# Mutating a nanobody against an Arcicella protein-tyrosine-phosphatase

The target was a protein-tyrosine-phosphatase from Arcicella, possibly a single domain of it. The site consisted mostly of loops, with some helical residues, and mixed aromatic and aliphatic side chains with charged ones.

Target sequence: MFSFFQKKRDKNNPLFSNIHTDVHSHLIPGVDDGSPDMETSLQFLKALNNLGFKKIITTPHVMTDFYPNTSKDLIEKYNTLKERLVLENIDIDLQLGAEYFLDENFEHLIKNDDLLTFGDNHILIEMSFIEPYRELHQVLFNLISKGYKPILAHPERYPYFVNKLNKLDNIKDMGCAFQVNVLSLTNYYGKVVNKLAMQLFANNMVEFIGTDLHHNRHLSAIQNFPANMQKLVEKTKNLNNTL

Starting nanobody (VHH, 126 residues): QVQLVESGGGPVEAGGSLRLSCAASGRIGSYPLFAWFRQAPGKEREFLSVLEWGSRSTSIADSVKGRFTMSRDPAKITVYLQMNGLKPEDTAVYYCAAMGADGYIGYRSPENYDDWGQGTQVTVSS

Predicted structure:
């Protein structure tokens, strides 16, 4: 490490220590488009801990046909990863959830109470980038009626919400919380995503902040997170610490 | 990265139909979006359609809506563009492209696509 040339940030003041808990990452090895293997998962966990996170809620994809992960298989692989953390003396609290793609199979998972939750009965959901799920309101109603607390992942990344803050207000009125990706506060996903993320913060619509870490390009960008955006995140009334 | 190979182009009479294929290989699981573009001589690349591999959701450009449709075959790892009611102004080189997860919001813009095929010529005569 070239610490002399990289001393823009005090390493005794980790970037995300105020948030404490990262929610939304893809660290279960080999199950989705995140970490491909155990070694990479361990490296990512060490790096997140060094950034100030003490608790990590990892949320692999569950999606019919494309990521057909079952709760049983995810729990087994999660337990294997936890065992490696203990063996390597990595002091981090790792928890398992899932990022559920809204589809008809997800509606069956609700009915069967076959959902990986985290924190106080929270569940992370996502939708197509092309179009919103037609039955979104019914899904939210069903989740809430069963006592689940739905969180919509990265609403700032859906093109159909650009200039449609009223639609996002309606989703929150149904009782859905929002999780914004930390890199959306930079230009990593582009100016359009950044603008919508900033609007969500300005309107007090954000409950959770997460890395959505998949690969080394994400990690590098997170490690170089701008100090002015760190101060913005520190001033939010996020709920990450309650998870 | 993914390799893309288009086929199915060629000459066709006005009012006719063609089905373009784009066979994909490589790291398909990291590429959630596939798109068709075309480029007529002296023109910029024009967005035609996008398909989200996992959900099969599609979006079709207004200029070809009702005439062109996009689909996939997961067994052959192939996306298709069905073109009906072809007109002389549809004459162009047609390109298949793939985009990784980080670029989703800009799927109509060719600069956001990571991998491209070589293109296939469609020539519509009257």
């Amino acid at each position: 490490m070239f610490s002399f040339f990289q001393k823009k940030r005090d390493k005794n003041n980790p970037l995300f220590s105020n948030i404490h808990t990262d929610v939304h990452s893809h660290l279960i090895p080999g199950v989705d488009d995140g970490s491909p293997d155990m070694e990479t998962s361990l490296q990512f966990l060490k790096a997140l801990n060094n950034l100030g996170f003490k608790k990590i809620i990892t949320t692999p994809h569950v999606m019919t046909d494309f990521y057909p992960n079952t709760s049983k298989d995810l729990i087994e692989k999660y337990n294997t990863l936890k065992e490696r953390l203990v063996l390597e003396n990595i002091d981090i609290d790792l928890q398992l959830g899932a990022e559920y793609f809204l589809d008809e199979n997800f509606e069956h998972l609700i009915k069967n109470d076959d959902l990986l939750t985290f924190g106080d009965n929270h569940i992370l959901i996502e939708m197509s980038f092309i179009e919103p799920y037609r039955e979104l309101h019914q899904v939210l109603f069903n989740l809430i009626s069963k006592g689940y607390k739905p969180i919509l992942a990265h609403p700032e990344r859906y093109p159909y919400f650009v200039n449609k803050l009223n639609k996002l207000d309606n989703i929150k009125d149904m009782g859905c919380a929002f999780q914004v990706n930390v890199l959306s506060l930079t230009n990593y996903y582009g100016k359009v995503v950044n603008k919508l993320a900033m609007q969500l913060f300005a309107n007090n619509m954000v409950e959770f902040i997460g890395t959505d870490l998949h690969h080394n390009r994400h990690l590098s960008a997170i490690q170089n997170f701008p100090a002015n955006m760190q101060k913005l995140v520190e001033k939010t009334k996020n709920l990450n610490n309650t998870l | 990265q993914v390799q893309l190979v288009e086929s199915g182009g060629g000459p066709v009479e006005a009012g006719g139909s063609l089905r373009l294929s784009c066979a994909a290989s490589g790291r398909i699981g990291s590429y959630p979006l596939f798109a068709w573009f075309r480029q007529a001589p002296g023109k910029e690349r024009e967005f035609l359609s996008v398909l989200e591999w996992g959900s099969r959701s599609t979006s079709i450009a207004d200029s070809v809506k009702g005439r062109f449709t996009m689909s996939r075959d997961p067994a052959k790892i192939t996306v298709y563009l069905q073109m009906n009611g072809l007109k002389p102004e549809d004459t162009a080189v047609y390109y298949c492209a793939a985009m990784g997860a980080d670029g989703y919001i800009g799927y109509r813009s060719p600069e956001n696509y990571d991998d491209w095929g070589q293109g296939t010529q469609v020539t519509v005569s009257s």

All structures and changes in binding were computed, and none was checked by experiment. Numbering is sequential along each chain and follows no antibody scheme.

In the starting model, the nanobody's CDR1 met target Y67, CDR2 lay across target F66, F101 and S128 to E131, and CDR3 reached target R157, Y188 and H218. Each round mutated the parent sequence, meaning the best design up to that point.

## Round 1: G54F

G54 in CDR2 only grazed target M63, T64 and F66. Phenylalanine there ranked worse and was dropped. The ring rested against target M63, F66 and F101, so the cost may have come from crowding or from losing glycine's backbone freedom.

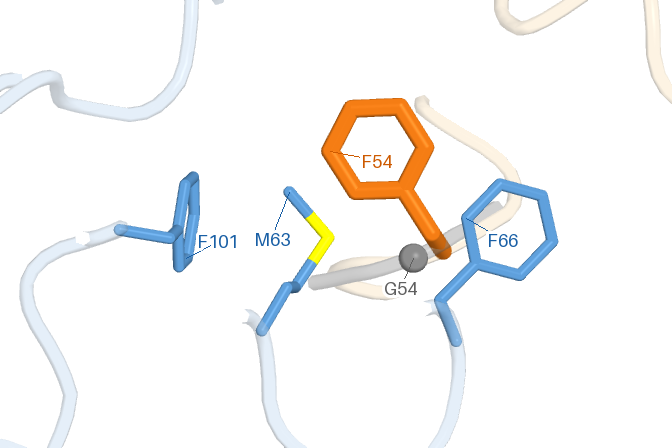
G54F, with the old residue in gray, the new one in orange, and target M63, F66 and F101 in blue. The close-ups each come from a single predicted structure, whose polar contacts are dashed; a bond that most other predictions lack is treated as absent in the text.

## Round 2: T58R/D102M/Y104F

T58 in CDR2 brushed target I130. In CDR3, D102 hydrogen-bonded to target Y188 and H218, and Y104 leaned on target F129. The triple mutant ranked far worse and was discarded. It could not be placed reliably on the target, although losing the aspartate's hydrogen bonds was a plausible cause.

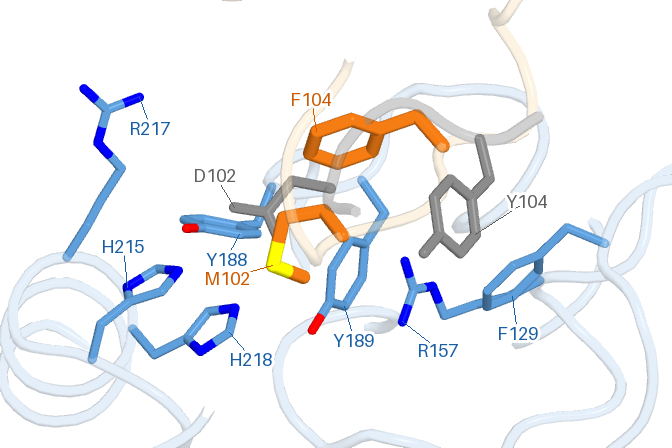
D102M and Y104F, with target F129, Y188, R217 and H218.

## Round 3: Y104M

Y104, the CDR3 residue against target F129, became methionine. This was predicted to improve binding and gave the new parent sequence. M104 kept the contact, and neighboring I105 now reached target R157. A flexible, nonpolar chain probably let the loop settle more closely than the ring had.

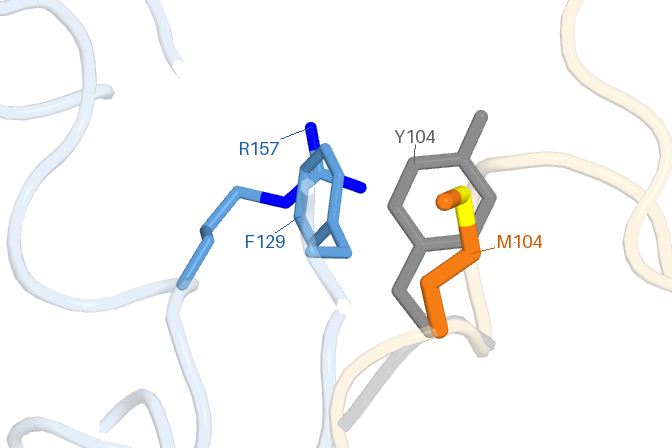
Y104M beside target F129 and R157.

## Round 4: Y31R/V50Y/M104Q

Y31 in CDR1 had no steady partner, V50 in CDR2 touched target I130, and M104 met target F129. Together the mutations were expected to reduce affinity sharply, and none was kept. R31 skimmed target F66, Y50 stayed on target I130, and Q104 hydrogen-bonded to the backbone of target R157. However, binder I105 lost target R157 and Y158, suggesting a CDR3 shift that no single mutation could be blamed for.

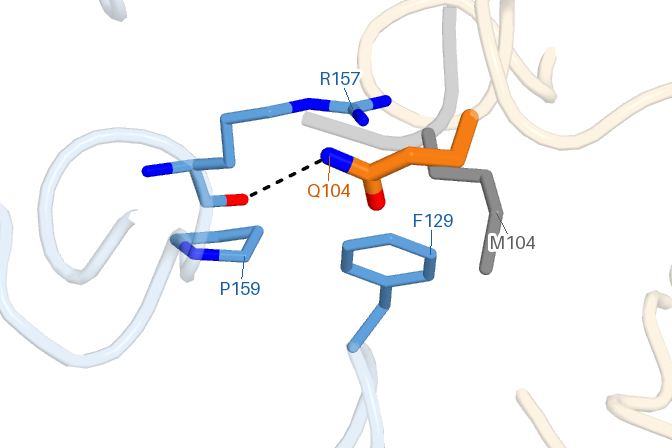
M104Q among target F129, R157 and P159.

## Round 5: E52D

E52 in CDR2 hydrogen-bonded to target S128 and the backbone of F129. Shortening it to aspartate was predicted to impair binding severely, so glutamate stayed. D52 still bonded to target S128 but missed that backbone, and CDR3 lost contacts too. Since the charge was unchanged, reach seemed to be what mattered.

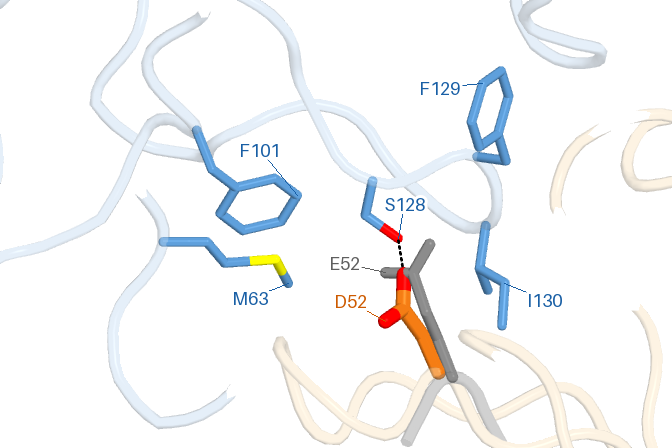
E52D with target S128, F129 and I130.

## Round 6: Y31F/G54E/I105P

Binder Y31 and G54 made little contact, whereas I105 in CDR3 sat in a patch formed by target R157, Y158, P159, V192 and V193. The combination ranked far worse and was set aside. F31 gained target H61, M63 and F101, and E54 met target M63 and F66, but P105 lost target R157 and Y158. Proline's constraint on the loop or a carboxylate against nonpolar residues could have outweighed the gains.

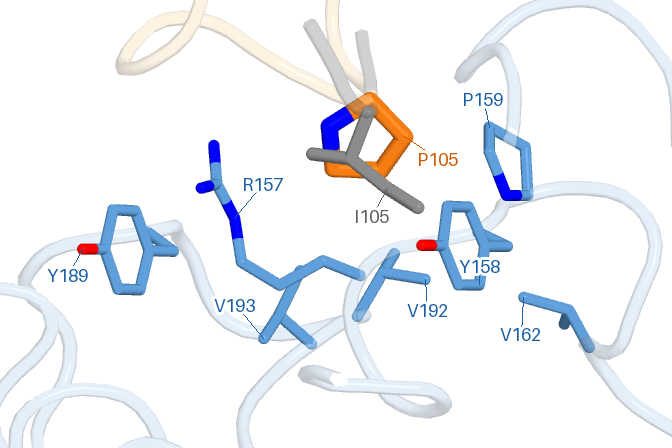
I105P with target R157, Y158, P159, V192 and V193.

## Round 7: S55Q

S55 in CDR2 lay against target F101. With glutamine, a large reduction in affinity was expected, and serine was retained. Q55 touched the same ring, so the contacts did not explain the result.

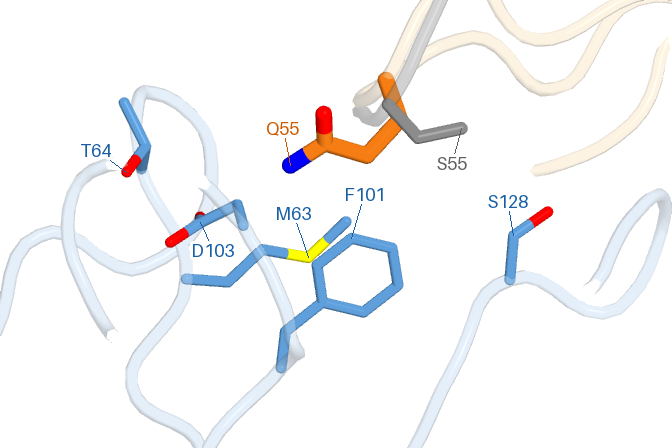
S55Q near target M63, F101 and D103.

## Round 8: D102G

Besides its hydrogen bonds to target Y188 and H218, D102 formed a salt bridge with target R217 in this parent sequence. Glycine ranked far worse and was rejected. It only skimmed target Y189, and binder A101 lost its backbone hydrogen bond to target R157. The carboxylate apparently anchored this stretch of CDR3.

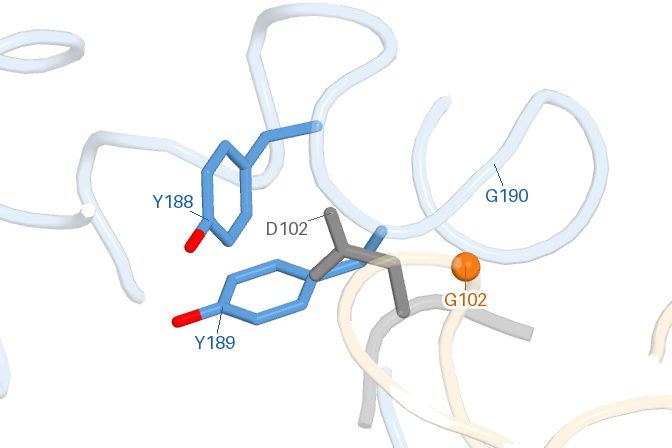
D102G with target Y188, Y189 and G190, the old binder overlaid on the new pose.

## Round 9: G29R/M104R/I105F

G29 in CDR1 grazed target F66, M104 rested on target F129, and I105 occupied the patch around target P159. This set was predicted to impair binding and was not carried forward. The R29 backbone bonded to target Y67 and F105 extended to target V162, but R104 came close to target R157. Repulsion between those positive charges was a likely cost.

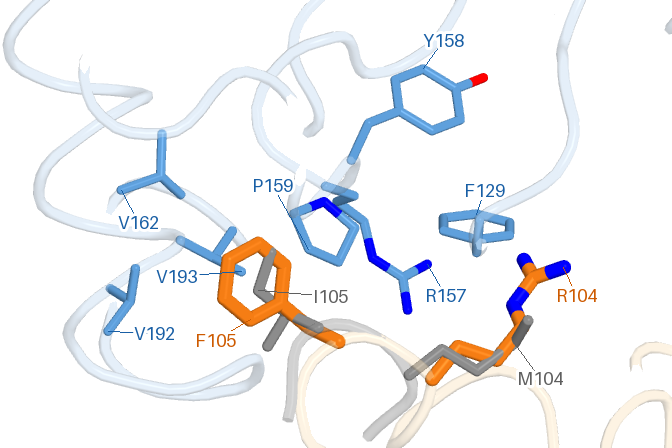
I105F and M104R with target F129, R157, P159 and V162.

## Round 10: G29I/L33M/I105F

In CDR1, G29 and L33 lightly touched target F66 and I130, respectively, while I105 held its patch around target P159. The mutations were expected to enhance affinity, and all three entered the parent sequence. I29 lay against target D32 and Y67, with a backbone hydrogen bond to the latter. M33 settled onto target I130, F105 added target V162, and binder D102 gained a hydrogen bond to target H215. Fuller nonpolar contact probably helped, though the credit belonged to the set.

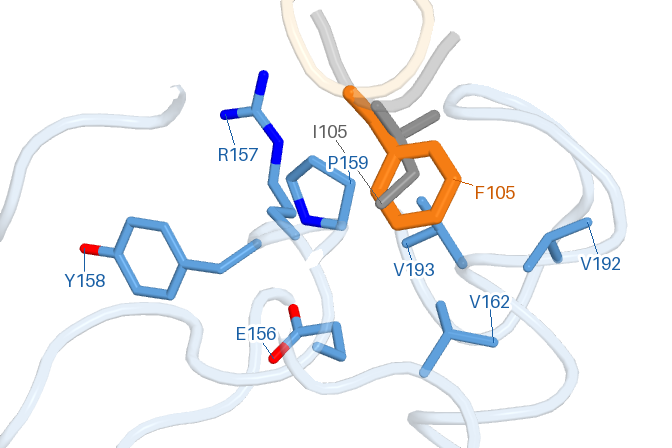
I105F amid target R157, Y158, P159, V162, V192 and V193.

## Round 11: S55V/S57R/S59I

Among these CDR2 serines, S55 touched target F101, S57 met target I130 and hydrogen-bonded to E131, and S59 brushed target I130. Their replacement ranked worse, leaving the parent sequence unchanged. R57 formed a salt bridge with target E131, I59 leaned on target I130, and V55 stayed on target F101. These contacts offered no clear cause, although round 7 made position 55 a suspect.

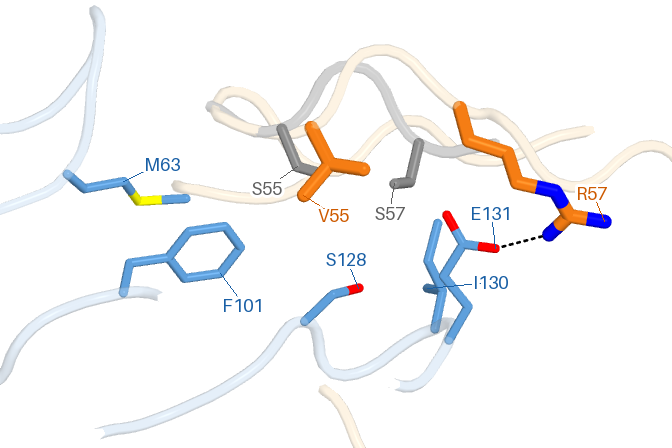
S57R and S55V with target F101, I130 and E131.

## Round 12: D102L

D102 was now bonded to target Y188, H215, R217 and H218. Leucine was predicted to impair binding greatly and was discarded. Similar in shape but nonpolar, it kept only a contact with target Y188, which argued that this site needed polar bonding more than bulk.

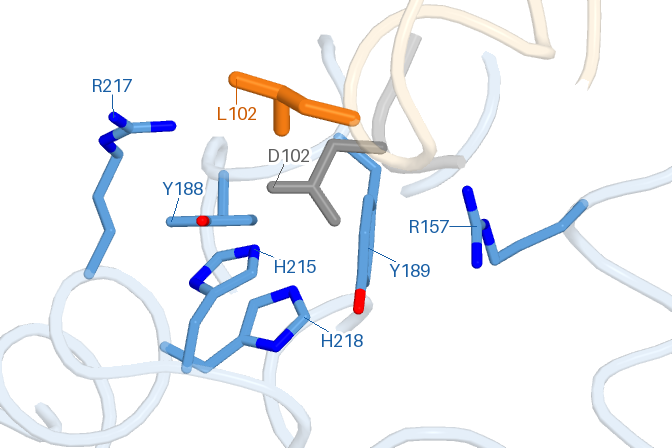
D102L facing target Y188, H215, R217 and H218.

## Round 13: M104Y

M104, still against target F129, reverted to the original tyrosine. The reversion ranked worse, so methionine remained. Y104 touched the same residue, leaving the difference unexplained by contacts, but the preference agreed with round 3.

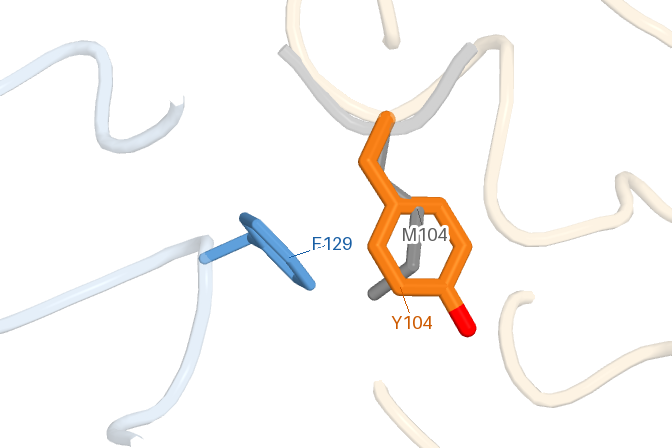
M104Y beside target F129.

## Round 14: G106Y

G106 in CDR3 had no lasting contact with the target. Tyrosine left predicted binding about the same and was not adopted. It lay on target G190 and V192 and hydrogen-bonded to the target backbone at Y189 and V192. The cost of shedding water or restricting the loop may have offset those gains.

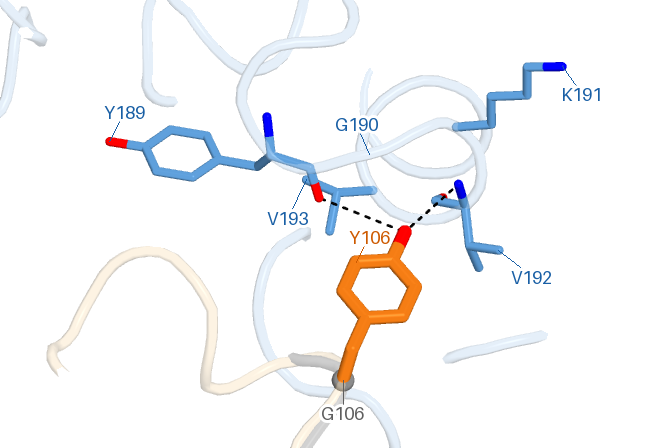
G106Y with target Y189, G190 and V192.

## Round 15: P32Y

P32 in CDR1 sat against target F66. Tyrosine was expected to reduce affinity, and proline was kept. Y32 preserved that contact and added hydrogen bonds to target D33, H61 and Y67. Proline's shaping of the loop was perhaps worth more.

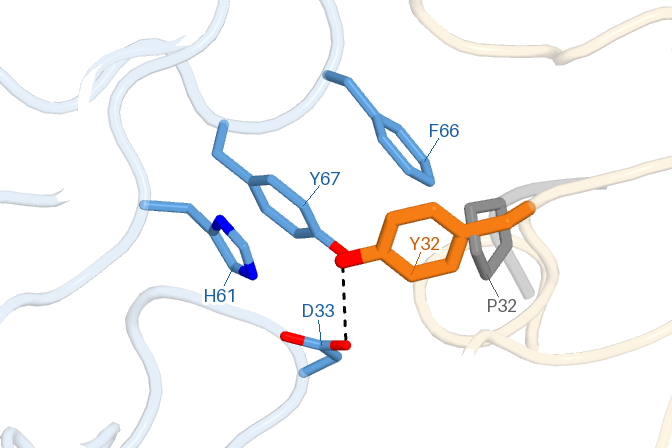
P32Y among target D33, H61, F66 and Y67.

## Round 16: S57Q

S57 touched target I130 and hydrogen-bonded to target E131. Glutamine ranked about level with the parent sequence, which stood. Q57 kept the first contact and lost the hydrogen bond, suggesting that this bond contributed little.

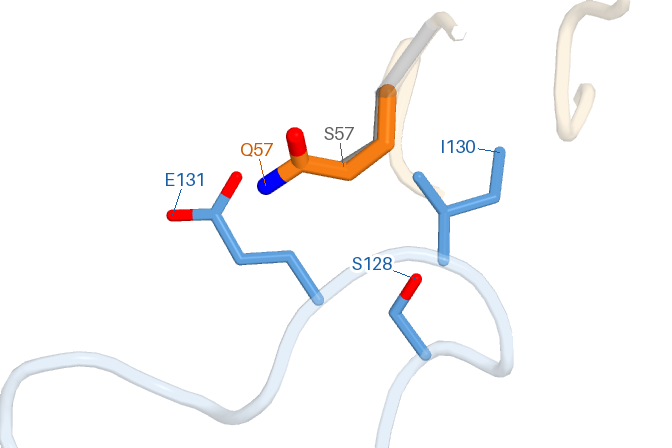
S57Q near target S128, I130 and E131.

## Round 17: S57I

The same serine, beside target I130 and E131, became isoleucine. This mutation was predicted to improve binding and was kept. I57 rested against both residues without a hydrogen bond. Its branched hydrocarbon probably suited the target's isoleucine and the aliphatic stem of the glutamate.

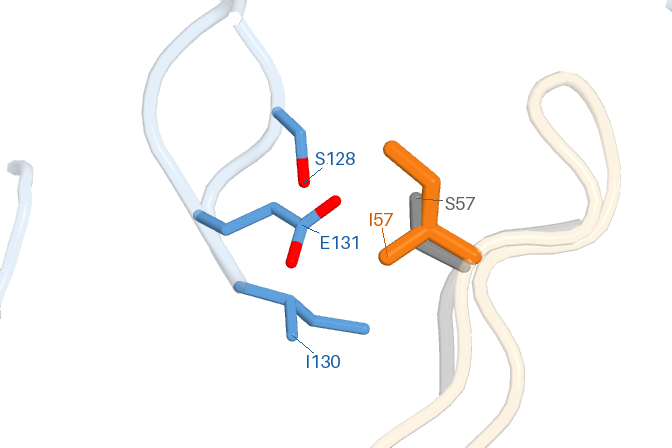
S57I near target S128, I130 and E131.

## The design with G29I/L33M/S57I/Y104M/I105F

The best design combined the mutations of rounds 3, 10 and 17. It ranked far better than the start, and its interface was modelled with confidence.

Final sequence: QVQLVESGGGPVEAGGSLRLSCAASGRIISYPMFAWFRQAPGKEREFLSVLEWGSRITSIADSVKGRFTMSRDPAKITVYLQMNGLKPEDTAVYYCAAMGADGMFGYRSPENYDDWGQGTQVTVSS

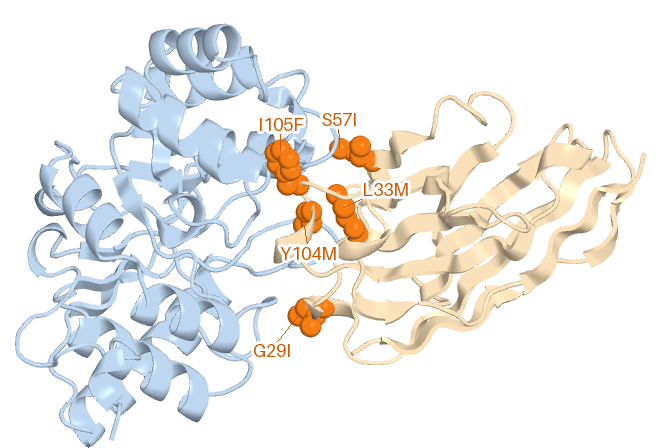
The final complex, with the target in pale blue, the binder in pale orange, and side chains that differ from the start as orange spheres.

## What this target wanted from a binder

The predictions favored two acidic anchors on the binder. Position 52 needed glutamate's length to bond with both target S128 and the F129 backbone, and position 102 needed aspartate among target Y188, H215, R217 and H218.

Around these anchors they favored nonpolar side chains: methionine at 104 against target F129 and isoleucine at 57 against target I130, each supported by a single mutation. Binder I29, M33 and F105 were favored as a group, meeting target Y67, I130 and the P159 patch, respectively.

The predictions argued against shortening or neutralizing the anchors and against larger residues in place of binder P32, G54 and S55. Less firmly, because other mutations came along, they disfavored proline at 105 and a positive charge near target R157. Added hydrogen bonds or salt bridges were not enough on their own to make a design rank better.